User: The target is a DUF7793 domain-containing protein from Bacteroidota, possibly just one domain of it.

Target sequence: MRKIELRAFTTWVGDNEICYTVVKPNAVVELTDAMENTSAVKELSEGKVYPMLVNLKEIKSITKEARDHFAMQNRTPGVNAMALLIKSPSSTIIGNFFLGLHKSSVPAKLFTNEEKAITWLKQFHKK

The starting binder is an 88-residue minibinder: SIEEILKEFLEKLIEKLIEEFKEFLEENDLEEDEEDVKKQIEKLVENQVEDSNPEEVLNKNFFDYIWFIIAVLTELDQIMEELLEEKQ

Computed backbone of the complex, before any changes:
């Protein structure tokens, strides 16, 4: 298992065929961090498509420029579903409500529990 | 119109955040004036939209929508954690 360590992230493809991105403690995710993460995911995926788990529990903030970058890159081949881990159960309820109002081409869901997120992501494995 | 869709989305988001923040306050025996709660939530959301072109927010793929929501929720979670620490 090869992990890529970046300034704000650790990124790898697990033995369970899920692409992980874990935000480092207290990170302020900036444009250059977002660009590095996109490149790392592309390199690790090697042309395959994976469900993605993004662990945001320790994030401090994300800049507008980094958000804009991720928005452009999320239509790139390599990701077919996204689970996002956050700390707050109430925030998952709010976020999932709004994700349900606007249908998307990529399924996405917020969780507090990593095992539940992984279970949910496994339904999107290609066979 | 894109502006009308964004306006309706933001109004609904603010409504939900106010409801959750009020519920958080009640569950933790914290006191906040209802008008101050509304102003705090409105400002929190407005800060995340302030430099955004509405067309940009809604015309981007689903991922941009997620990241906007994450930014708002992260800031709210920090406010809630600070209030719990002050209660001690």
């Amino acid at each position: 298992m090869r992990k890529i360590e970046l300034r704000a992230f650790t990124t790898w493809v697990g033995d369970n065929e899920i692409c992980y991105t874990v935000v480092k403690p207290n990170a302020v995710v900036e444009l250059t961090d977002a660009m590095e993460n996109t490149s790392a995911v592309k390199e690790l995926s090697e042309g395959k498509v994976y469900p993605m788990l993004v662990n945001l529990k320790e994030i401090k903030s994300i800049t507008k420029e980094a958000r804009d970058h991720f928005a452009m890159q999320n239509r790139t081949p390599g990701v077919n579903a996204m689970a996002l881990l956050i700390k707050s159960p109430s925030s998952t309820i709010i976020g999932n409500f709004f994700l349900g109002l606007h249908k998307s081409s990529v399924p996405a869901k917020l969780f507090t529990n990593e095992e539940k997120a992984i279970t949910w992501l496994k339904q999107f494995h290609k066979k | 119109s894109i502006e009308e869709i964004l306006k309706e989305f933001l109004e609904k988001l603010i409504e939900k955040l106010i409801e959750e923040f009020k519920e958080f306050l009640e569950e933790n025996d914290l006191e906040e004036d209802e008008e101050d709660v509304k102003k705090q939530i409105e400002k929190l959301v407005e800060n995340q939209v302030e430099d955004s072109n509405p067309e940009e927010v809604l015309n981007k793929n689903f991922f941009d929508y997620i990241w906007f929501i994450i930014a708002v929720l992260t800031e709210l979670d920090q406010i809630m954690e600070e209030l719990l620490e002050e209660k001690q």

What is the site like?

Advisor: The target offers a hydrophobic surface that includes Leu56, Leu84, Ile94, Phe98 and Leu99, with charged residues such as Arg67, Asp68 and Lys87 nearby. The binder meets it mainly through helices 1 and 4. All structures and binding effects discussed here are computed, not measured.

User: Binder loop residue Asn61 grazes the target's Arg75. Is p.Asn61His predicted to bind more strongly or weakly than the starting design?

Advisor: Neither, they are about on par. Histidine brushes the target's Asp68 instead, apparently trading one marginal contact for another. The starting design remains the running best.

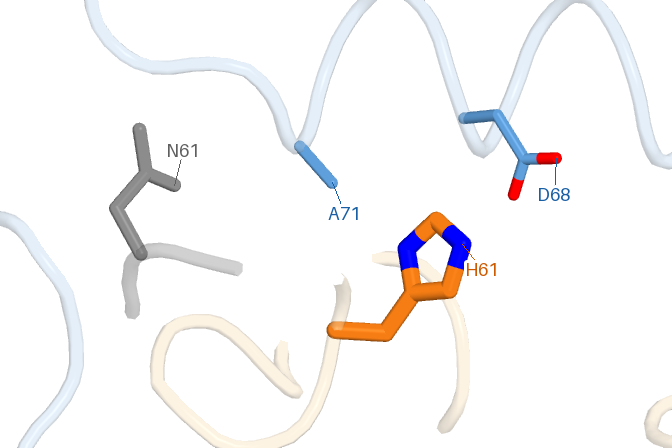
The p.Asn61His site near target Asp68 and Ala71, with the old binder overlaid on the new pose (old side chain gray, new orange, target residues blue). Dashes in these pictures mark polar contacts in a single prediction; some don't hold up in repeat predictions, and the text doesn't count them.

User: Leu17, in binder helix 1, rests against the target's Ile94. How would you characterise the impact of p.Leu17Lys on the bound state?

Advisor: The modelled bound state is greatly destabilised, and the candidate is dropped. No reliable pose emerges, plausibly because a charged group suits this hydrophobic contact poorly.

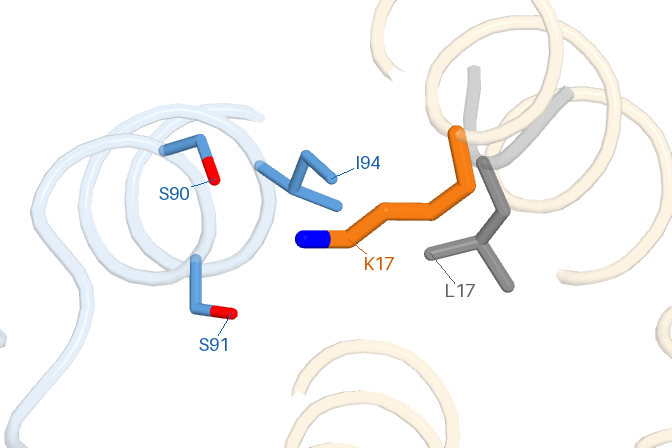
The p.Leu17Lys variant overlaid on the earlier pose, beside target Ser90, Ser91 and Ile94.

User: Phe63, in binder helix 4, lies against the target's Asn74 and Met82. True or false: p.Phe63His would cost some binding.

Advisor: False; predicted binding is retained, and the running best stands. Histidine meets the target's Gln73, while binder Tyr65 gains a hydrogen bond to the backbone of target His102. A more polar ring seems acceptable here.

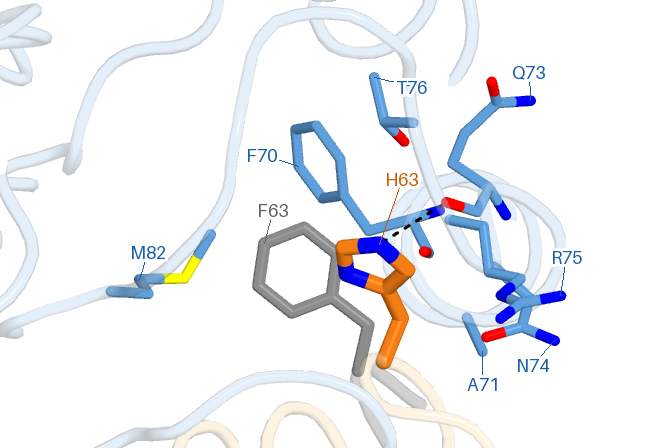
The p.Phe63His site with target Gln73, Asn74 and Met82.

User: Asp51, in binder helix 2, skims the target's Lys64. Is the binder worse after p.Asp51Ser?

Advisor: No, it is predicted to bind about the same, so Asp51 stays. Serine skims Lys64 too, suggesting that aspartate's charge contributes little.

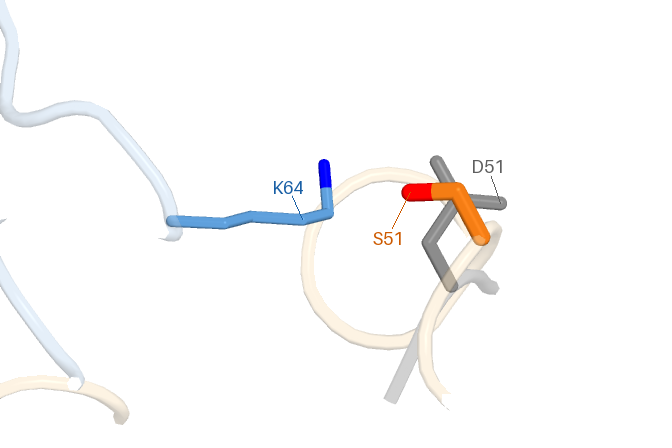
The p.Asp51Ser site with target Lys64.

User: Back to binder Leu17, against the target's Ile94. Quick sanity check on p.Leu17Tyr: gain, loss, or wash?

Advisor: A predicted loss, though smaller than with lysine, and leucine stays. Again the pose is uncertain. Together, the two results suggest a preference for a compact aliphatic side chain over a charged or bulky one.

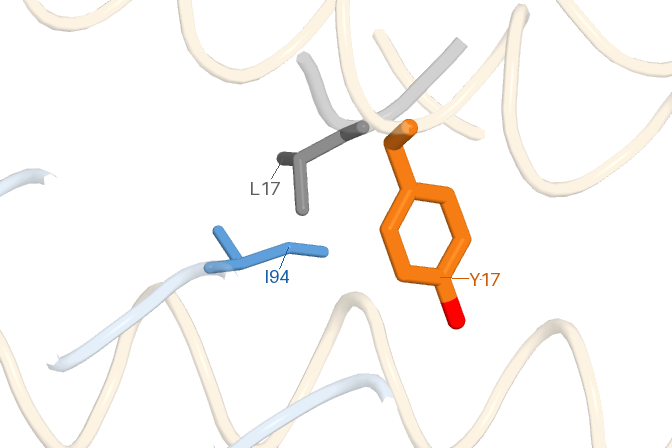
The p.Leu17Tyr variant overlaid on the earlier pose, beside target Ile94.

User: In binder helix 4, Ile70 nestles against target Leu56, Leu84 and Leu110, while Ala71 grazes target Ile62 and Arg67. Can p.Ile70Val with p.Ala71Trp out-bind the running best?

Advisor: No, it falls short in the predictions and is discarded. Valine hardly reaches the leucines, while tryptophan spreads over target Ile59, Ser61, Ile62 and Arg67. Binder Gln48 loses its hydrogen bond to Arg67, and binder Lys12 leaves target Phe97. Looser packing or crowding could be responsible; neither substitution is tested alone.

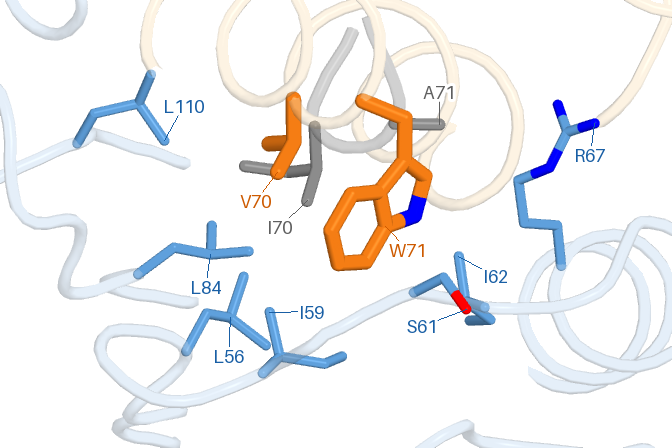
The p.Ile70Val and p.Ala71Trp sites with target Leu56, Ile59, Ile62, Arg67, Leu84 and Leu110.

User: Tyr65, in binder helix 4, leans on the target's His102. Is p.Tyr65Asn a stronger or weaker binder than the running best?

Advisor: Neither, it is predicted to be about level, and tyrosine stays. Asparagine finds no lasting partner, and binder Lys12 slips off target Phe97, so both contacts look dispensable in this design.

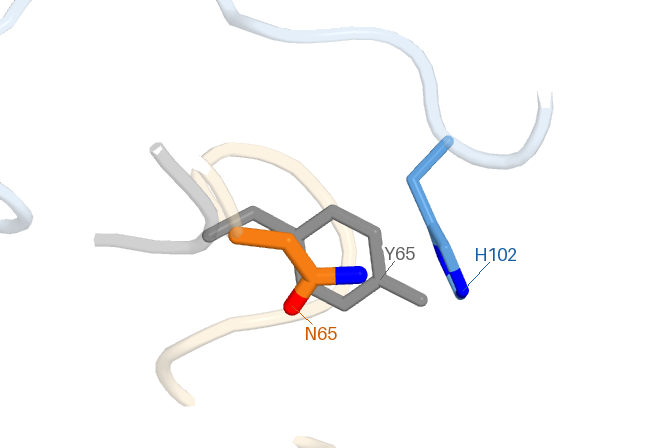
The p.Tyr65Asn site with target His102.

User: Binder Lys16, in helix 1, lies across target Phe97 and Phe98. Binder Ile69, in helix 4, just reaches target Gly95, Phe98 and Leu99. How do p.Lys16Met and p.Ile69Leu together affect the bound state?

Advisor: The computed bound state is stabilised, making this the running best. Methionine keeps the phenylalanines and adds target Ile94, while leucine settles against Phe98 and Leu99. Binder Tyr65 also engages Phe98, although the salt bridge from binder Lys60 to target Asp68 disappears. Fuller hydrophobic coverage probably explains the gain, but the credit cannot be divided.

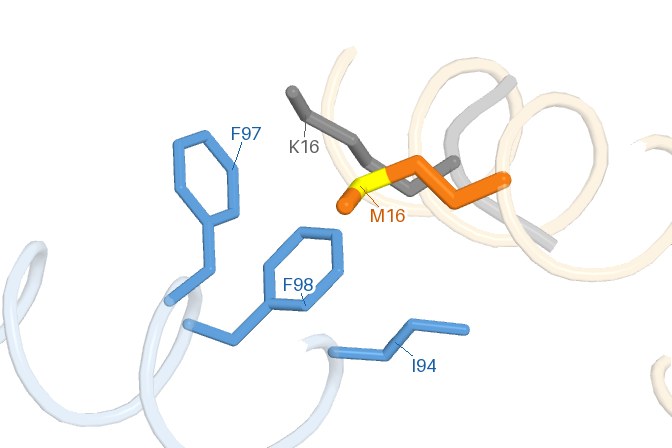
The p.Lys16Met site with target Ile94, Phe97 and Phe98.

User: Asp36, in binder helix 2, has no persistent partner on the target. True or false: p.Asp36Glu would cost some binding.

Advisor: False; modelled binding holds, and the running best is unchanged. Glutamate also stays clear of the target, so little effect is expected, though binder Asn61 loses touch with target Ala71.

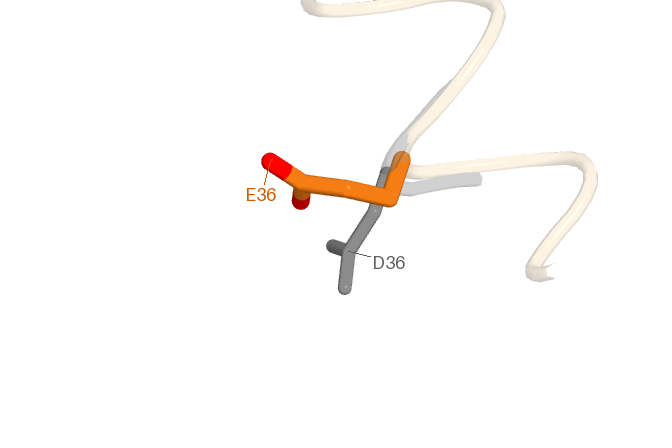
The p.Asp36Glu site, with no target residue close enough to draw.

User: Gln48, in binder helix 2, hydrogen-bonds to the target's Arg67. Is the binder worse after p.Gln48Lys?

Advisor: No, it is predicted to bind better and becomes the running best. Lysine only brushes Arg67, binder Ala71 now rests on that arginine, and binder Tyr65 stops leaning on target Phe98. These contacts do not readily explain the gain, since a hydrogen bond gives way to neighbouring positive charges.

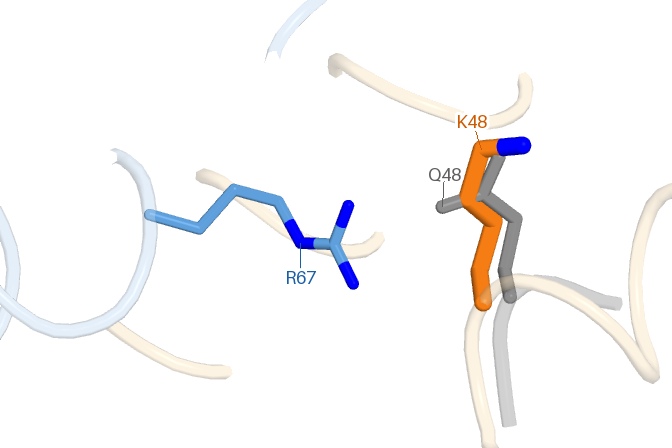
The p.Gln48Lys site with target Arg67.

User: Trp67, in binder helix 4, sits among target Leu56, Ile62, Arg67, Phe70 and Leu84. Gain, loss, or wash for p.Trp67Tyr?

Advisor: A large predicted loss, so tryptophan stays. Tyrosine keeps only Arg67, and farther along the helix, binder Asp77 and Gln78 lose packing against target Ser88 and Lys60, respectively. The smaller ring probably cannot fill the hydrophobic pocket that the indole occupies.

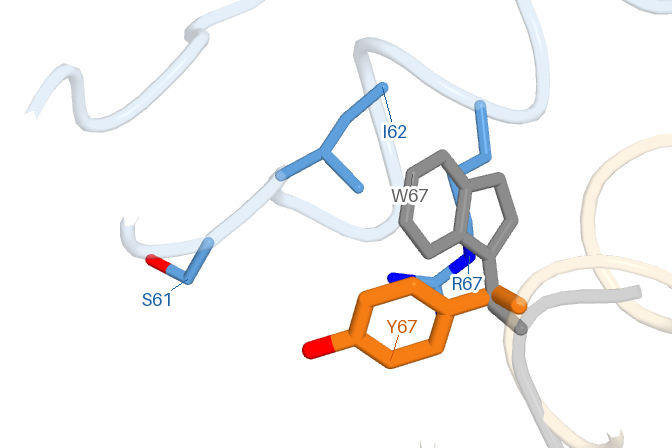
The p.Trp67Tyr site with target Ser61, Ile62 and Arg67, the old binder overlaid on the new pose.

User: Binder Lys48 brushes target Arg67, and Met80, in binder helix 4, grazes target Ser88. Can p.Lys48Asp with p.Met80Ser out-bind the running best?

Advisor: No, its predicted binding falls far short, and neither is kept. Aspartate forms a salt bridge and a backbone hydrogen bond with Arg67, while serine is out of regular contact and binder Asp77 loses packing against Ser88. The contacts leave so large a drop unexplained, and either substitution could be responsible.

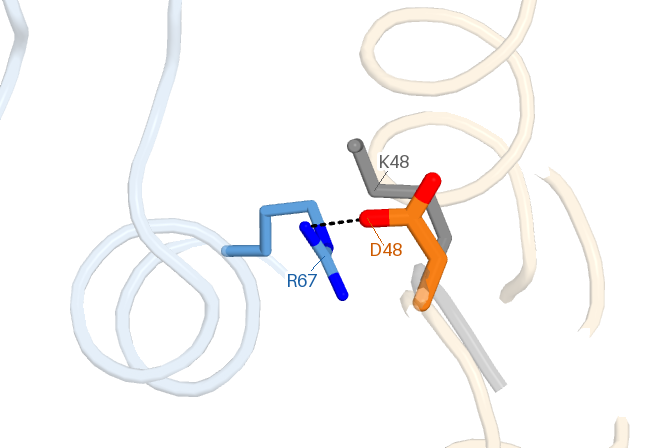
The p.Lys48Asp site with target Arg67.

User: Binder Asn61 now rests against the target's Arg75. Is p.Asn61Thr stronger or weaker than the running best?

Advisor: Neither, the predictions put them about even, and asparagine stays. Threonine makes no consistent contact. Neighbouring binder Phe62 and Phe63 lose some packing, while binder Phe9 gains target His102. As with histidine, this loop position seems tolerant.

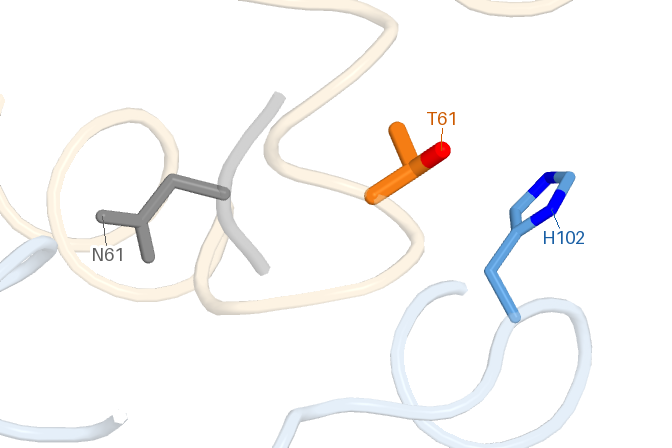
The p.Asn61Thr site with target His102, the old binder overlaid on the new pose.

User: Ile66, in binder helix 4, touches target Leu84 and Leu99. What does p.Ile66Leu do to the bound state?

Advisor: The modelled bound state is stabilised, and this becomes the running best. Leucine keeps both partners and adds target Met82. Binder Asp64 gains a salt bridge to target Arg75, and binder Trp67 a hydrogen bond to target Asn74, though some contacts elsewhere fade. Branching farther from the backbone may help leucine fit and seat the helix.

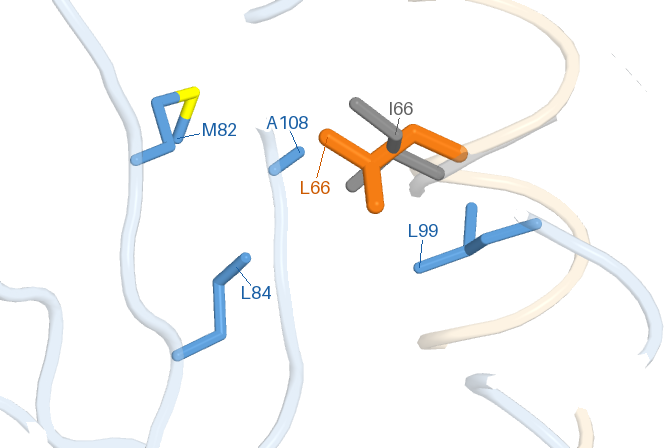
The p.Ile66Leu site with target Met82, Leu84, Leu99 and Ala108.

User: Thr74, in binder helix 4, lies against the target's Ile59. True or false: p.Thr74Ile would cost some binding.

Advisor: False; predicted binding is preserved, but threonine stays. Isoleucine meets the same Ile59. Binder Glu81 gains a salt bridge to target Lys87 while binder Asp77 lets go of target Ser88, so the shifts may cancel.

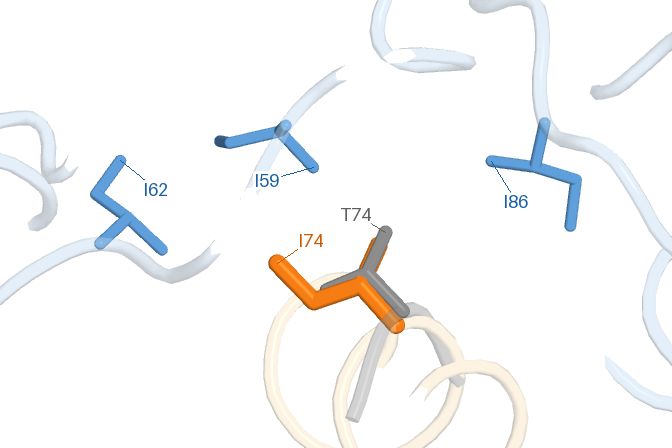
The p.Thr74Ile site with target Ile59, Ile62 and Ile86.

User: Glu56, in binder helix 3, sits near the target's similarly charged Asp68. Phe62, in binder helix 4, contacts target Leu99, His102, Ser104 and Ala108. Is the binder worse after p.Glu56Gln with p.Phe62Met?

Advisor: Yes, it is predicted to bind worse, and both are dropped. Glutamine has no regular partner, methionine merely skims His102, and binder residues 61, 63 and 64 lose their hold on target Arg75. Lost ring packing may outweigh any relief of repulsion, though the two substitutions are not separated.

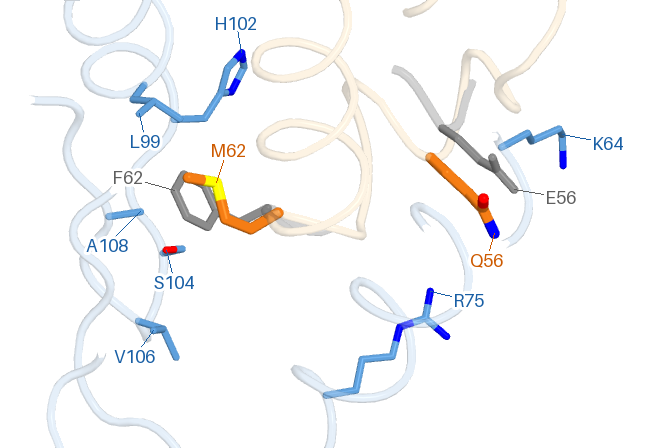
The p.Glu56Gln and p.Phe62Met sites with target Lys64, Arg75, Leu99, His102, Ser104 and Ala108.

User: Binder Asp51 now lies against the target's Lys64. Gain, loss, or wash for p.Asp51Glu?

Advisor: A predicted gain, and it becomes the running best. Glutamate keeps Lys64 and forms a salt bridge with target Arg67, while binder Glu81 pairs with target Lys87. The extra methylene probably brings the charge within reach, which would also explain why aspartate and serine are equivalent in the earlier comparison.

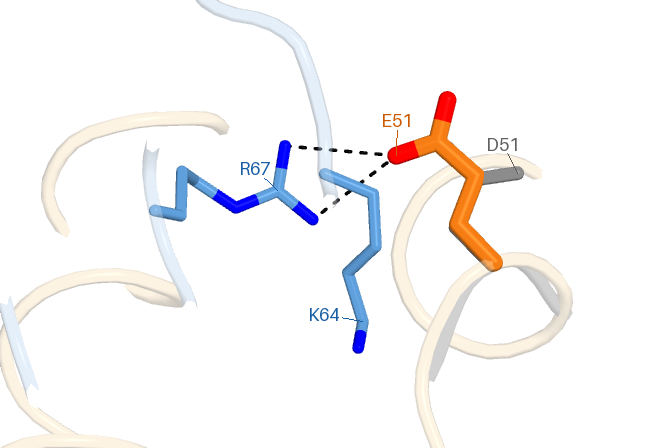
The p.Asp51Glu site with target Lys64 and Arg67.

User: Glu20, in binder helix 1, hydrogen-bonds to target Ser88 and Ser91 and rests against Ser90 and Ile94. Can p.Glu20Ala out-bind the running best?

Advisor: No, it ties in the predictions, so glutamate stays. Alanine only grazes Ser90 and Ile94, while binder Ile70 and Leu73 pick up target Leu110 and Ile94, respectively. That packing may compensate, or the hydrogen bonds may be worth little in competition with water.

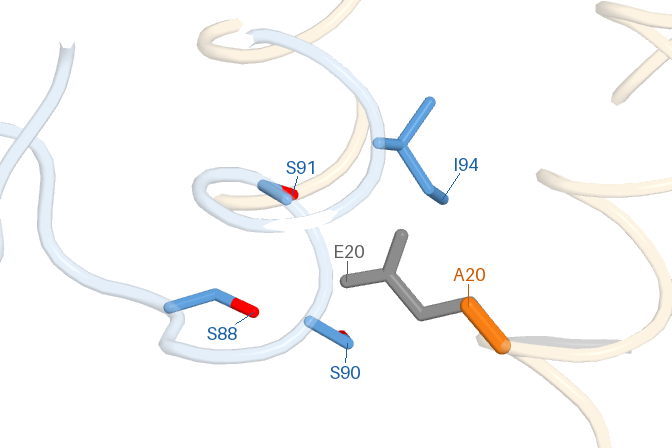
The p.Glu20Ala site with target Ser88, Ser90, Ser91 and Ile94.

User: Which design is best overall?

Advisor: The one carrying p.Lys16Met, p.Gln48Lys, p.Asp51Glu, p.Ile66Leu and p.Ile69Leu. It is predicted to bind far better than the start, with a confidently modelled interface.

Final sequence: SIEEILKEFLEKLIEMLIEEFKEFLEENDLEEDEEDVKKQIEKLVENKVEESNPEEVLNKNFFDYLWFLIAVLTELDQIMEELLEEKQ

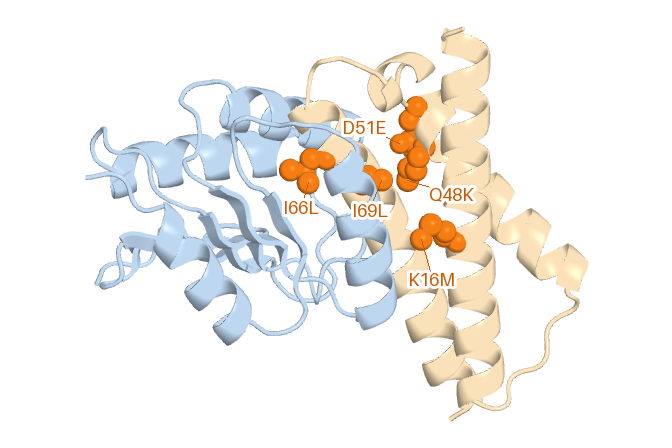
The final complex, with the target pale blue, the binder pale orange and side chains that differ from the start as orange spheres.

User: What does this target want from a binder?

Advisor: The predictions favour well-fitted hydrophobic side chains on binder helices 1 and 4. Helix 4 needs the large ring of Trp67 against target Ile62, Phe70 and Leu84, and does better with leucine at 66, beside target Met82 and Leu99. Helix 1 needs an aliphatic residue like Leu17 against target Ile94. Binder Met16 and Leu69 are favoured as a pair around target Phe98. Keeping binder Phe62 and Ile70 looks prudent, though that evidence comes from paired substitutions.

On helix 2, the predictions favour glutamate at 51, long enough to reach target Arg67, and lysine at 48, for unclear reasons. Binder positions 20, 36, 61, 63, 65 and 74 tolerate the replacements tried.

They argue against lysine or tyrosine at binder position 17, tyrosine at 67, and the pairings Val70 with Trp71, Asp48 with Ser80, and Gln56 with Met62. A new salt bridge or a bigger side chain does not by itself ensure better predicted binding.